The target is a YgiT-type zinc finger domain-containing protein from Lentisphaerota.

Target sequence: MICDNCGKNRAFKRKMTHSYGKGKNLVLIENIPVIDCPDCGEQVLTSDTLKEIENIRKGGDKQLKQRFIPVAQFA

Starting nanobody: EVQLQESGGGLVQAGGSLRLSCAASGRTDIIGQMGWFRQAPGKEREFVAEINWSIGIKYYADSVKGRFTISRDNAKNTVYLQMNSLKPEDTAVYYCAAEDDYDIDITYWGQGTQVTVSS

Folding the sequences together gives this model.
């Protein structure tokens, strides 16, 4: 697909996982669609994806899957 | 907590370019995302661009796609907005903003920098 930054037709969609927030607001979001351009290095979210992430982060009543994650802390 | 200082605004002719900088200081370890908003006289503040602080993923308003590029320099705790192909409608005060990663309801704002694009 066409890259909005450099104009070359080499951009592609990929999926990523990223944790948002810290402390009690930490949420892990999997399978985030990202537009990636290998030629200029831009990695961009669509407006729909950004809105979905904001909805997830701001909560509301939807249940999220829970997983136990070991946490290590340096003193 | 977080202090933001913008620079790089000014007067430029249509078609020209400017680069804005926003330096963050204080508790910069709490920043999740940084970005730019703008406000023209008599209009509401509108979103321009945003970058995730840790992984560099970006989002642009439709009105600036292909003309503006957001980037960051982790060593300087600074975010940049490269503005190319400027139009008179880009005239506004540009504000740097940083989102608190521990409290999504908290946003830190800079004082703003004036960008004026003459025809």
């Amino acid at each position: 697909m066409i890259c909005d930054n450099c104009g070359k037709n080499r951009a592609f969609k990929r999926k990523m996982t990223h944790s948002y927030g810290k402390g009690k607001n930490l949420v892990l979001i999997e399978n985030i669609p990202v537009i990636d351009c290998p030629d200029c290095g831009e990695q961009v979210l669509t407006s729909d994806t950004l809105k979905e992430i904001e909805n997830i982060r701001k909560g509301g009543d939807k249940q999220l899957k829970q997983r136990f994650i070991p946490v290590a802390q340096f003193a | 907590e977080v202090q933001l200082q913008e620079s790089g605004g000014g007067l430029v002719q249509a078609g020209g370019s400017l680069r804005l900088s926003c330096a963050a200081s204080g508790r910069t370890d709490i920043i999740g995302q940084m970005g730019w908003f703008r406000q023209a006289p008599g209009k509401e503040r509108e979103f321009v661009a945003e970058i995730n602080w840790s992984i560099g993923i970006k989002y642009y308003a439709d009105s600036v796609k292909g003309r503006f590029t957001i980037s960051r320099d982790n060593a300087k705790n600074t975010v940049y907005l490269q503005m190319n192909s400027l139009k008179p409608e880009d005239t506004a005060v540009y504000y740097c903003a940083a989102e608190d990663d521990y409290d999504i309801d908290i946003t830190y704002w800079g004082q703003g920098t004036q960008v004026t694009v003459s025809s």

Every structure and outcome here comes from computational prediction, and none has been measured in an experiment.

Is methionine in place of the binder's Lys58 (numbering sequentially along each chain) expected to increase affinity? This CDR2 residue has no dependable contacts, since the starting design cannot be placed reliably on the target.

Result: No; a decrease is expected. The mutant's placement is also uncertain, so contacts offer no explanation. The starting design remains the baseline, the best design so far.

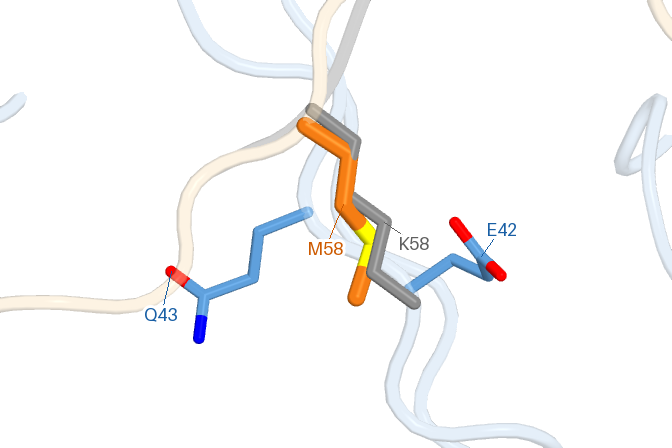
Methionine in place of Lys58 near target Glu42 and Gln43, with the old side chain gray, the new one orange and target residues blue. Here and below, any dashes link polar atoms that lie close in one sampled model; some don't hold up in repeat predictions, and the text doesn't count them.

Is there a binding penalty from threonine in place of Lys58 plus histidine in place of Tyr102 in CDR3? Neither original residue has known partners.

Result: Yes, a penalty is predicted. No reliable binding arrangement emerges, and the two effects cannot be separated.

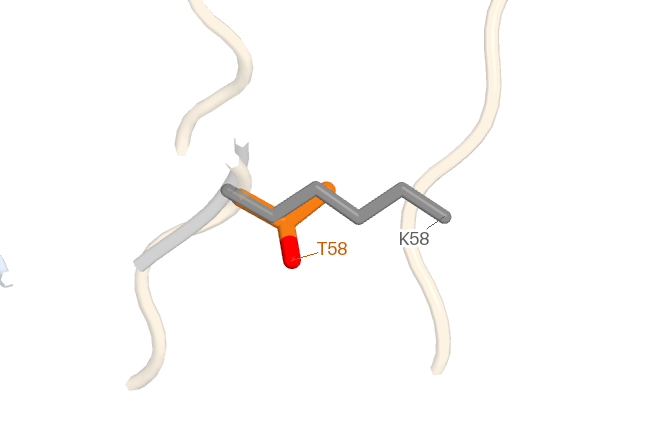
Threonine in place of Lys58, with the old binder laid onto the new pose and no target residue close enough to draw.

Is arginine in place of Asp29 bad news for binding? This reverses a charge in CDR1, where contacts are likewise undefined.

Result: Yes, predicted binding suffers. Positive charge may be unwelcome here, but there is no trustworthy structure to show why.

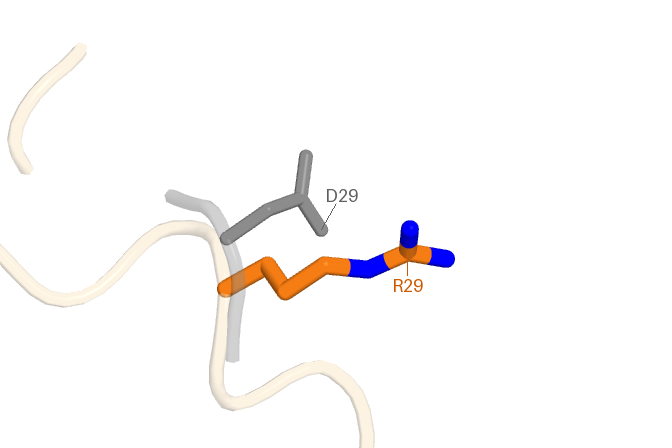
Arginine in place of Asp29, with no target residue close enough to draw.

If a mutant were built with leucine in place of both Ile57 in CDR2 and Ile104 in CDR3, would it beat the baseline? Neither isoleucine has established contacts.

Result: Most likely, yes; predicted binding improves, and a defined complex appears. Leu57 packs against target strand residues Val34, Gln43 and Leu45, while Leu104 meets target Asn25, Arg57 and Lys58. Leucine stays hydrophobic but branches farther from the backbone, which may fit better at either site or both. This mutant becomes the baseline.

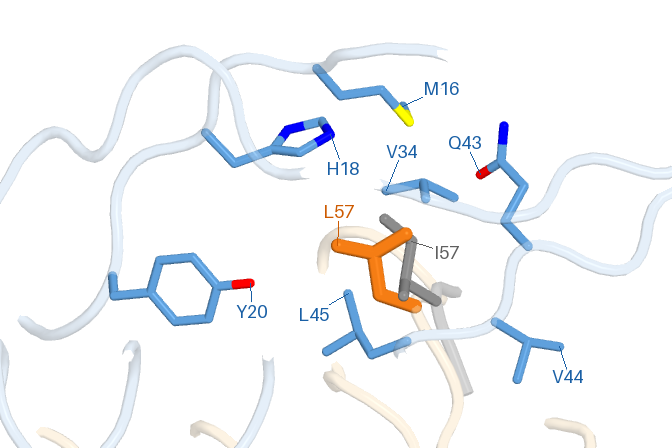
Leucine in place of Ile57, with target residues including Val34, Gln43 and Leu45.

Does glutamine in place of Leu57, with tyrosine in place of Leu104, reduce affinity? These leucines hold the two patches just described.

Result: Yes, predicted affinity falls sharply, and the complex is no longer well defined. Glutamine may be too polar for target Val34 and Leu45, or tyrosine too bulky for its site.

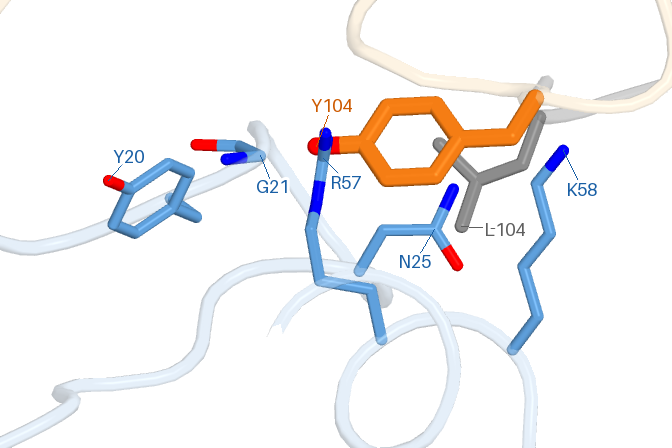
Tyrosine in place of Leu104, laid onto the earlier design's pose near target Asn25, Arg57 and Lys58.

Is proline in place of Glu50, with methionine in place of Lys58, expected to increase affinity? In CDR2, Glu50 rests on target Leu50, near the like-charged Glu54. Binder Lys58 forms a salt bridge with target Glu42 and backbone hydrogen bonds with Gln43 and Leu45.

Result: No; a large decrease is expected, with no reliable placement. Methionine cannot form the salt bridge, and proline may distort the backbone.

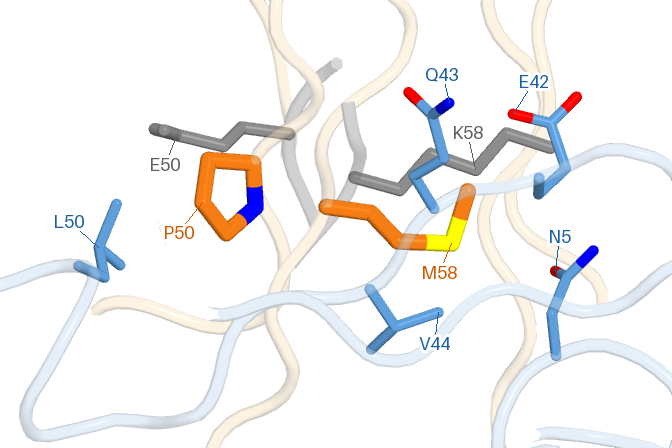
Methionine in place of Lys58 and proline in place of Glu50, with target Glu42, Gln43 and Leu50.

Any binding penalty from isoleucine in place of Gln33? This CDR1 glutamine only grazes target Tyr20 and Arg57.

Result: None; a gain is predicted, and Ile33 joins the baseline. It only brushes target Arg57, but binder Glu99 gains a salt bridge to that arginine, so the benefit may be indirect.

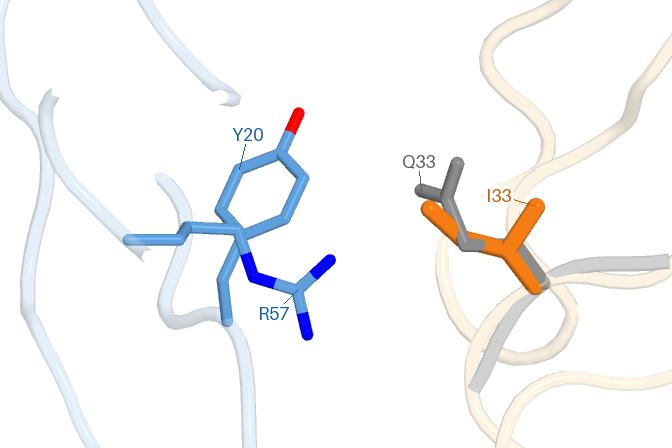
Isoleucine in place of Gln33, beside target Tyr20 and Arg57.

Is tyrosine in place of Asn52, with glutamate in place of Leu104, bad news? Asn52 in CDR2 lightly touches target Tyr20, and Leu104 now lies against target Asn25 and Arg57.

Result: Yes, predicted binding suffers badly, and the binder's position becomes uncertain. Crowding by tyrosine or the loss of leucine's nonpolar packing could be responsible.

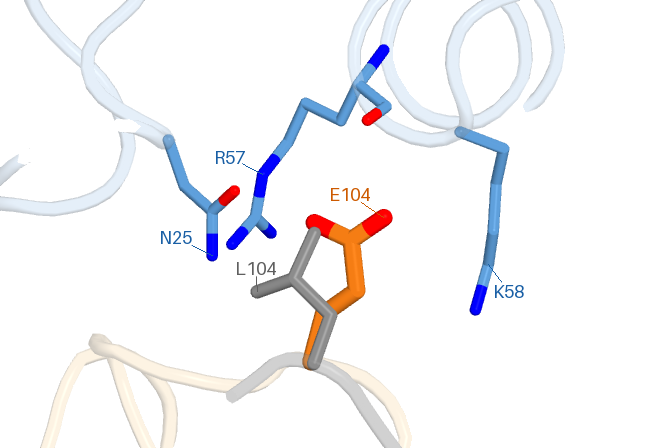
Glutamate in place of Leu104, with target Asn25, Arg57 and Lys58.

Would a mutant with proline in place of Ile30 and arginine in place of Tyr102 beat the baseline? Ile30 in CDR1 skims target Lys22. Tyr102 covers target loop residues Lys22 and Gly23 and has a backbone hydrogen bond to Asn25.

Result: Probably not; it is predicted to fall far short. Pro30 still skims Lys22, and Arg102 keeps the hydrogen bond but loses the packing. Binder Ile31 and Asp101 also lose their bonds to Lys22. An aromatic ring may suit this lysine-bearing loop better than a positive charge, though proline could contribute.

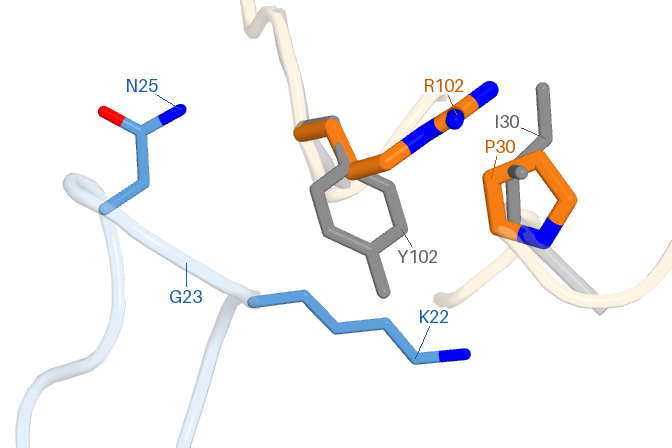
Arginine in place of Tyr102 and proline in place of Ile30, with target Lys22, Gly23 and Asn25.

Does valine in place of Ile30, with glycine in place of Asp103 in CDR3, reduce affinity? The originals make only glancing contact with target Lys22 and Asn25, respectively.

Result: Yes, computed affinity drops steeply, leaving no dependable complex. Such light contacts do not explain this, though glycine might make CDR3 too flexible.

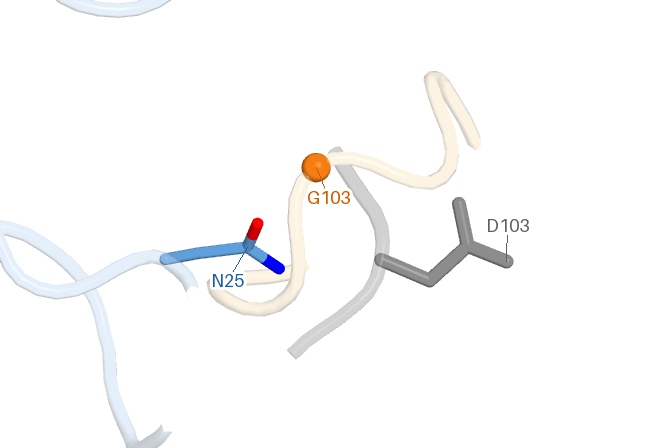
Glycine in place of Asp103, near target Asn25.

Is lysine in place of Asp29 expected to increase affinity? In this baseline, Asp29 has a backbone hydrogen bond to target Lys22.

Result: No; a large decrease is expected, and the binder cannot be placed with confidence. Arginine also fared worse here, suggesting that positive charge is unfavorable near target Lys22.

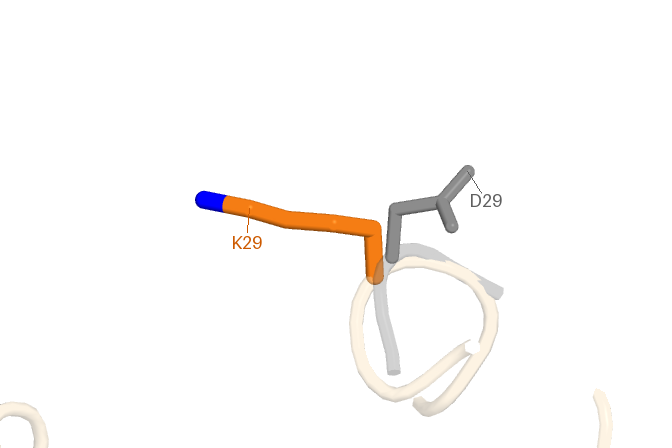
Lysine in place of Asp29, with no target residue near enough to show.

Any penalty from arginine in place of Glu99, the CDR3 residue that forms a salt bridge with target Arg57?

Result: Yes, a penalty is predicted. Arg99 pairs with target Glu54 but sits near the positive Arg57 and Lys58 of the target's helix. Binder Ile31 and Asp101 lose backbone hydrogen bonds to target Lys22 and Asn25, respectively. Repulsion and lost bonds probably outweigh the new pairing.

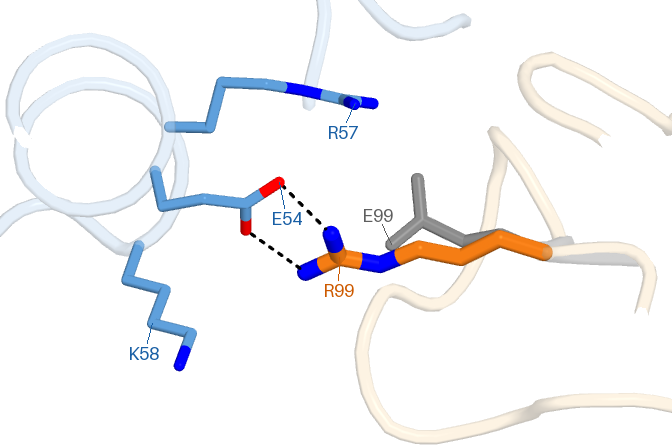
Arginine in place of Glu99, with target Glu54, Arg57 and Lys58.

Is valine in place of Ile55, with arginine in place of Leu104, bad news? Ile55 in CDR2 leans on target His18 and Tyr20, and Leu104 on target Asn25 and Arg57.

Result: Yes, modelled binding suffers, despite new hydrogen bonds from binder Asn52 and Ser54 to His18. Val55 retains only His18, and the same Ile31 and Asp101 hydrogen bonds disappear. Arg104 packs against target Arg57, so repulsion is a plausible contributor.

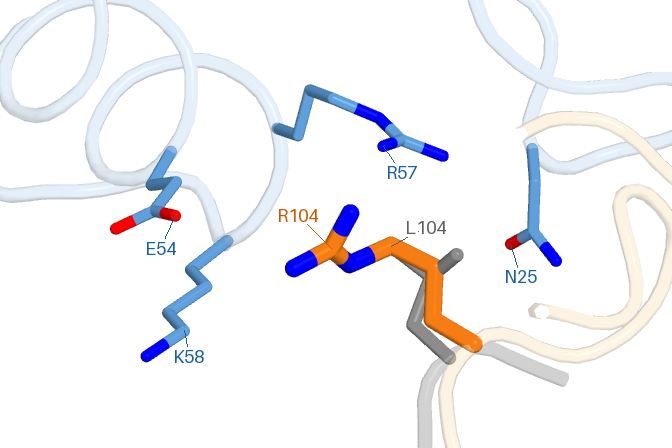
Arginine in place of Leu104, with target Asn25, Glu54, Arg57 and Lys58.

Would a mutant with valine in place of Ile30 and proline in place of Leu57 beat the baseline? Ile30 just reaches target Lys22, while Leu57 sits on target Val34, Gln43 and Leu45.

Result: Probably not; predicted binding is much weaker. Val30 keeps the light contact, while Pro57 holds target Leu45 but trades Val34 and Gln43 for Met16 and His18. Proline may fill this patch poorly, although its effect is not isolated.

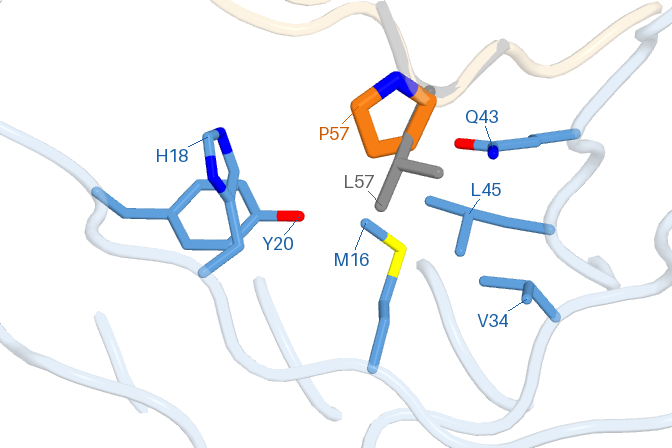
Proline in place of Leu57, with target Met16, His18, Val34, Gln43 and Leu45.

Does leucine in place of Ile55, with phenylalanine in place of Tyr59, reduce affinity? Ile55 contacts target His18 and Tyr20, and Tyr59, also in CDR2, contacts target Thr46, Ser47 and Leu50.

Result: Yes, a large reduction is predicted. Phe59 keeps the same partners, and Leu55 loses Tyr20. Tyrosine's hydroxyl or the shape at position 55 may matter, but the contacts do not explain so large a drop.

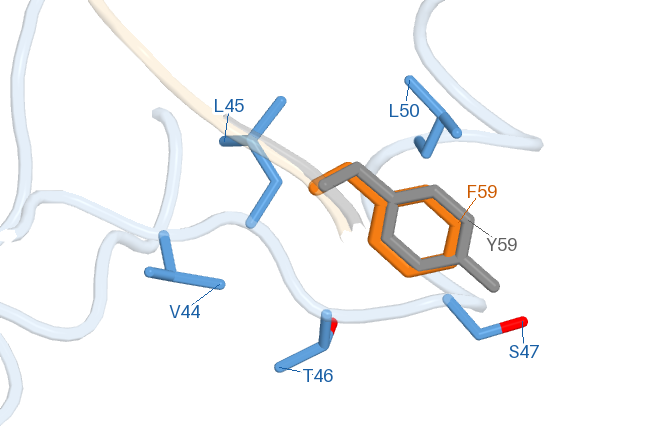
Phenylalanine in place of Tyr59, with target Thr46, Ser47 and Leu50.

Is glutamine in place of Asn52, with methionine in place of Tyr59, expected to increase affinity? Asn52 grazes target Tyr20, while Tyr59 covers target Thr46, Ser47 and Leu50.

Result: No; a decrease is expected. Yet Gln52 hydrogen-bonds to target His18 and packs against it and Tyr20, and Met59 keeps tyrosine's partners. Losing the aromatic ring may cost more than the added contacts return. Binder Ile31 also loses its bond to target Lys22.

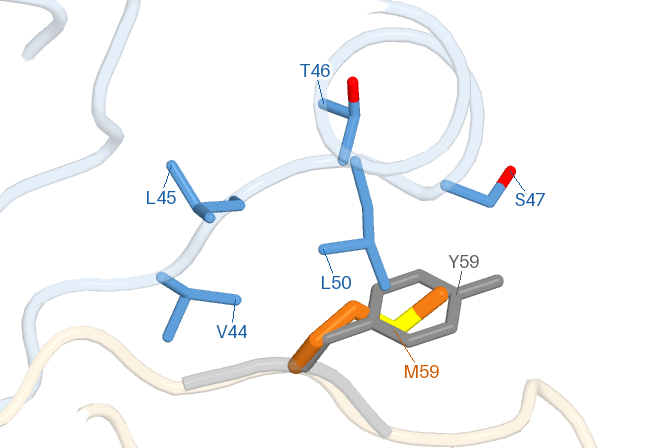
Methionine in place of Tyr59, with target Thr46, Ser47 and Leu50.

Any penalty from alanine in place of Ile30 and asparagine in place of Ile55? The first isoleucine brushes target Lys22, and the second rests on target His18 and Tyr20.

Result: None; binding is predicted to improve, and both replacements enter the baseline. Ala30 still brushes Lys22, Asn55 packs against His18, and binder Leu57 now reaches His18 too. The Ile31 hydrogen bond and Asp101 salt bridge to Lys22 vanish, so neither appears essential. Smaller side chains may let the loops settle better, but neither replacement can take sole credit.

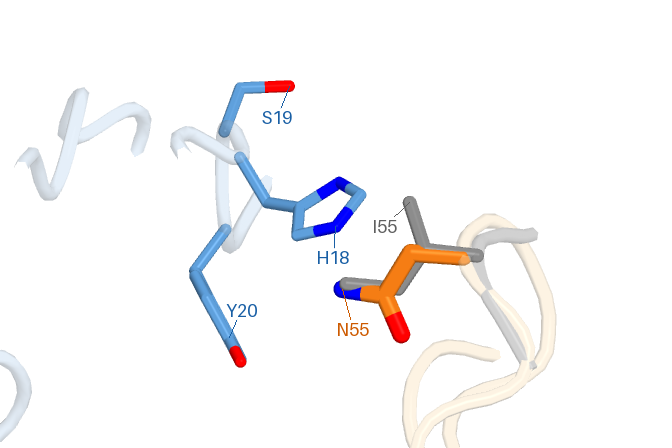
Asparagine in place of Ile55, with target His18, Ser19 and Tyr20.

Is asparagine in place of the binder's Lys58 bad news? The lysine pairs with target Glu42, and its backbone bonds to those of Gln43 and Leu45.

Result: Yes, predicted binding suffers greatly, and no reliable complex remains. Short, neutral asparagine cannot keep the salt bridge, which may help hold the backbone pairing in place.

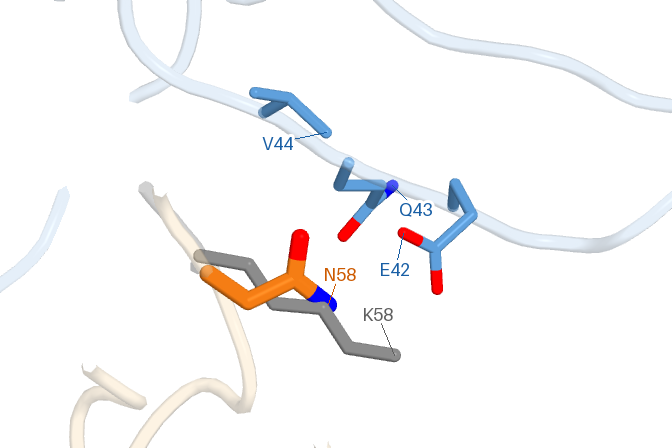
Asparagine in place of Lys58, laid onto the earlier design's pose near target Glu42, Gln43 and Val44.

The best design overall carries Ala30, Ile33, Asn55, Leu57 and Leu104. It is predicted to bind far better than the start, with moderate confidence in its interface.

Final sequence: EVQLQESGGGLVQAGGSLRLSCAASGRTDAIGIMGWFRQAPGKEREFVAEINWSNGLKYYADSVKGRFTISRDNAKNTVYLQMNSLKPEDTAVYYCAAEDDYDLDITYWGQGTQVTVSS

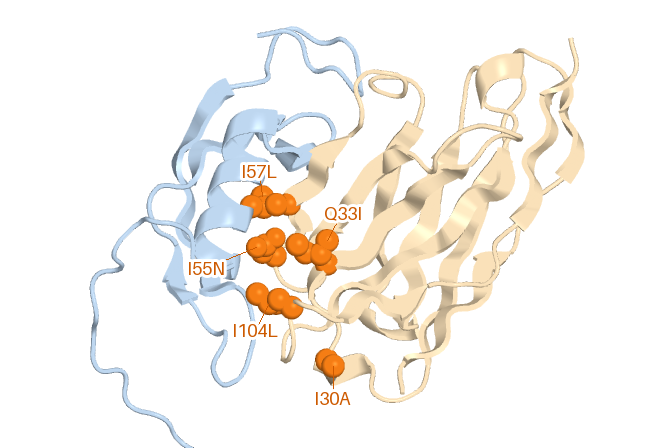
The whole final complex, with the target pale blue, the binder pale orange and side chains that differ from the start as orange spheres.

The predictions favor a binder whose CDR2 pairs with the target strand from Glu42 to Leu45. That means leucine at binder position 57 for hydrophobic packing, lysine at 58 for the salt bridge, and probably tyrosine at 59 against target Thr46, Ser47 and Leu50. Framework Tyr60 and Thr69, never varied, add hydrogen bonds to target Glu42 and Asn5.

At the target's Gly21 to Asn25 loop and helical Arg57, the favored design offers acidic Asp29, Glu99 and the untested Asp101, with aromatic Tyr102 and nonpolar Leu104. Ile33 helps as a single replacement, whereas Ala30 with Asn55, and Leu57 with Leu104, are supported only as pairs. The predictions argue most directly against removing the binder's Lys58 or putting positive charge at 29 or 99. Paired replacements also caution against arginine at 102, charged or aromatic residues at 104, proline at 30, 50 or 57, and glycine at 103.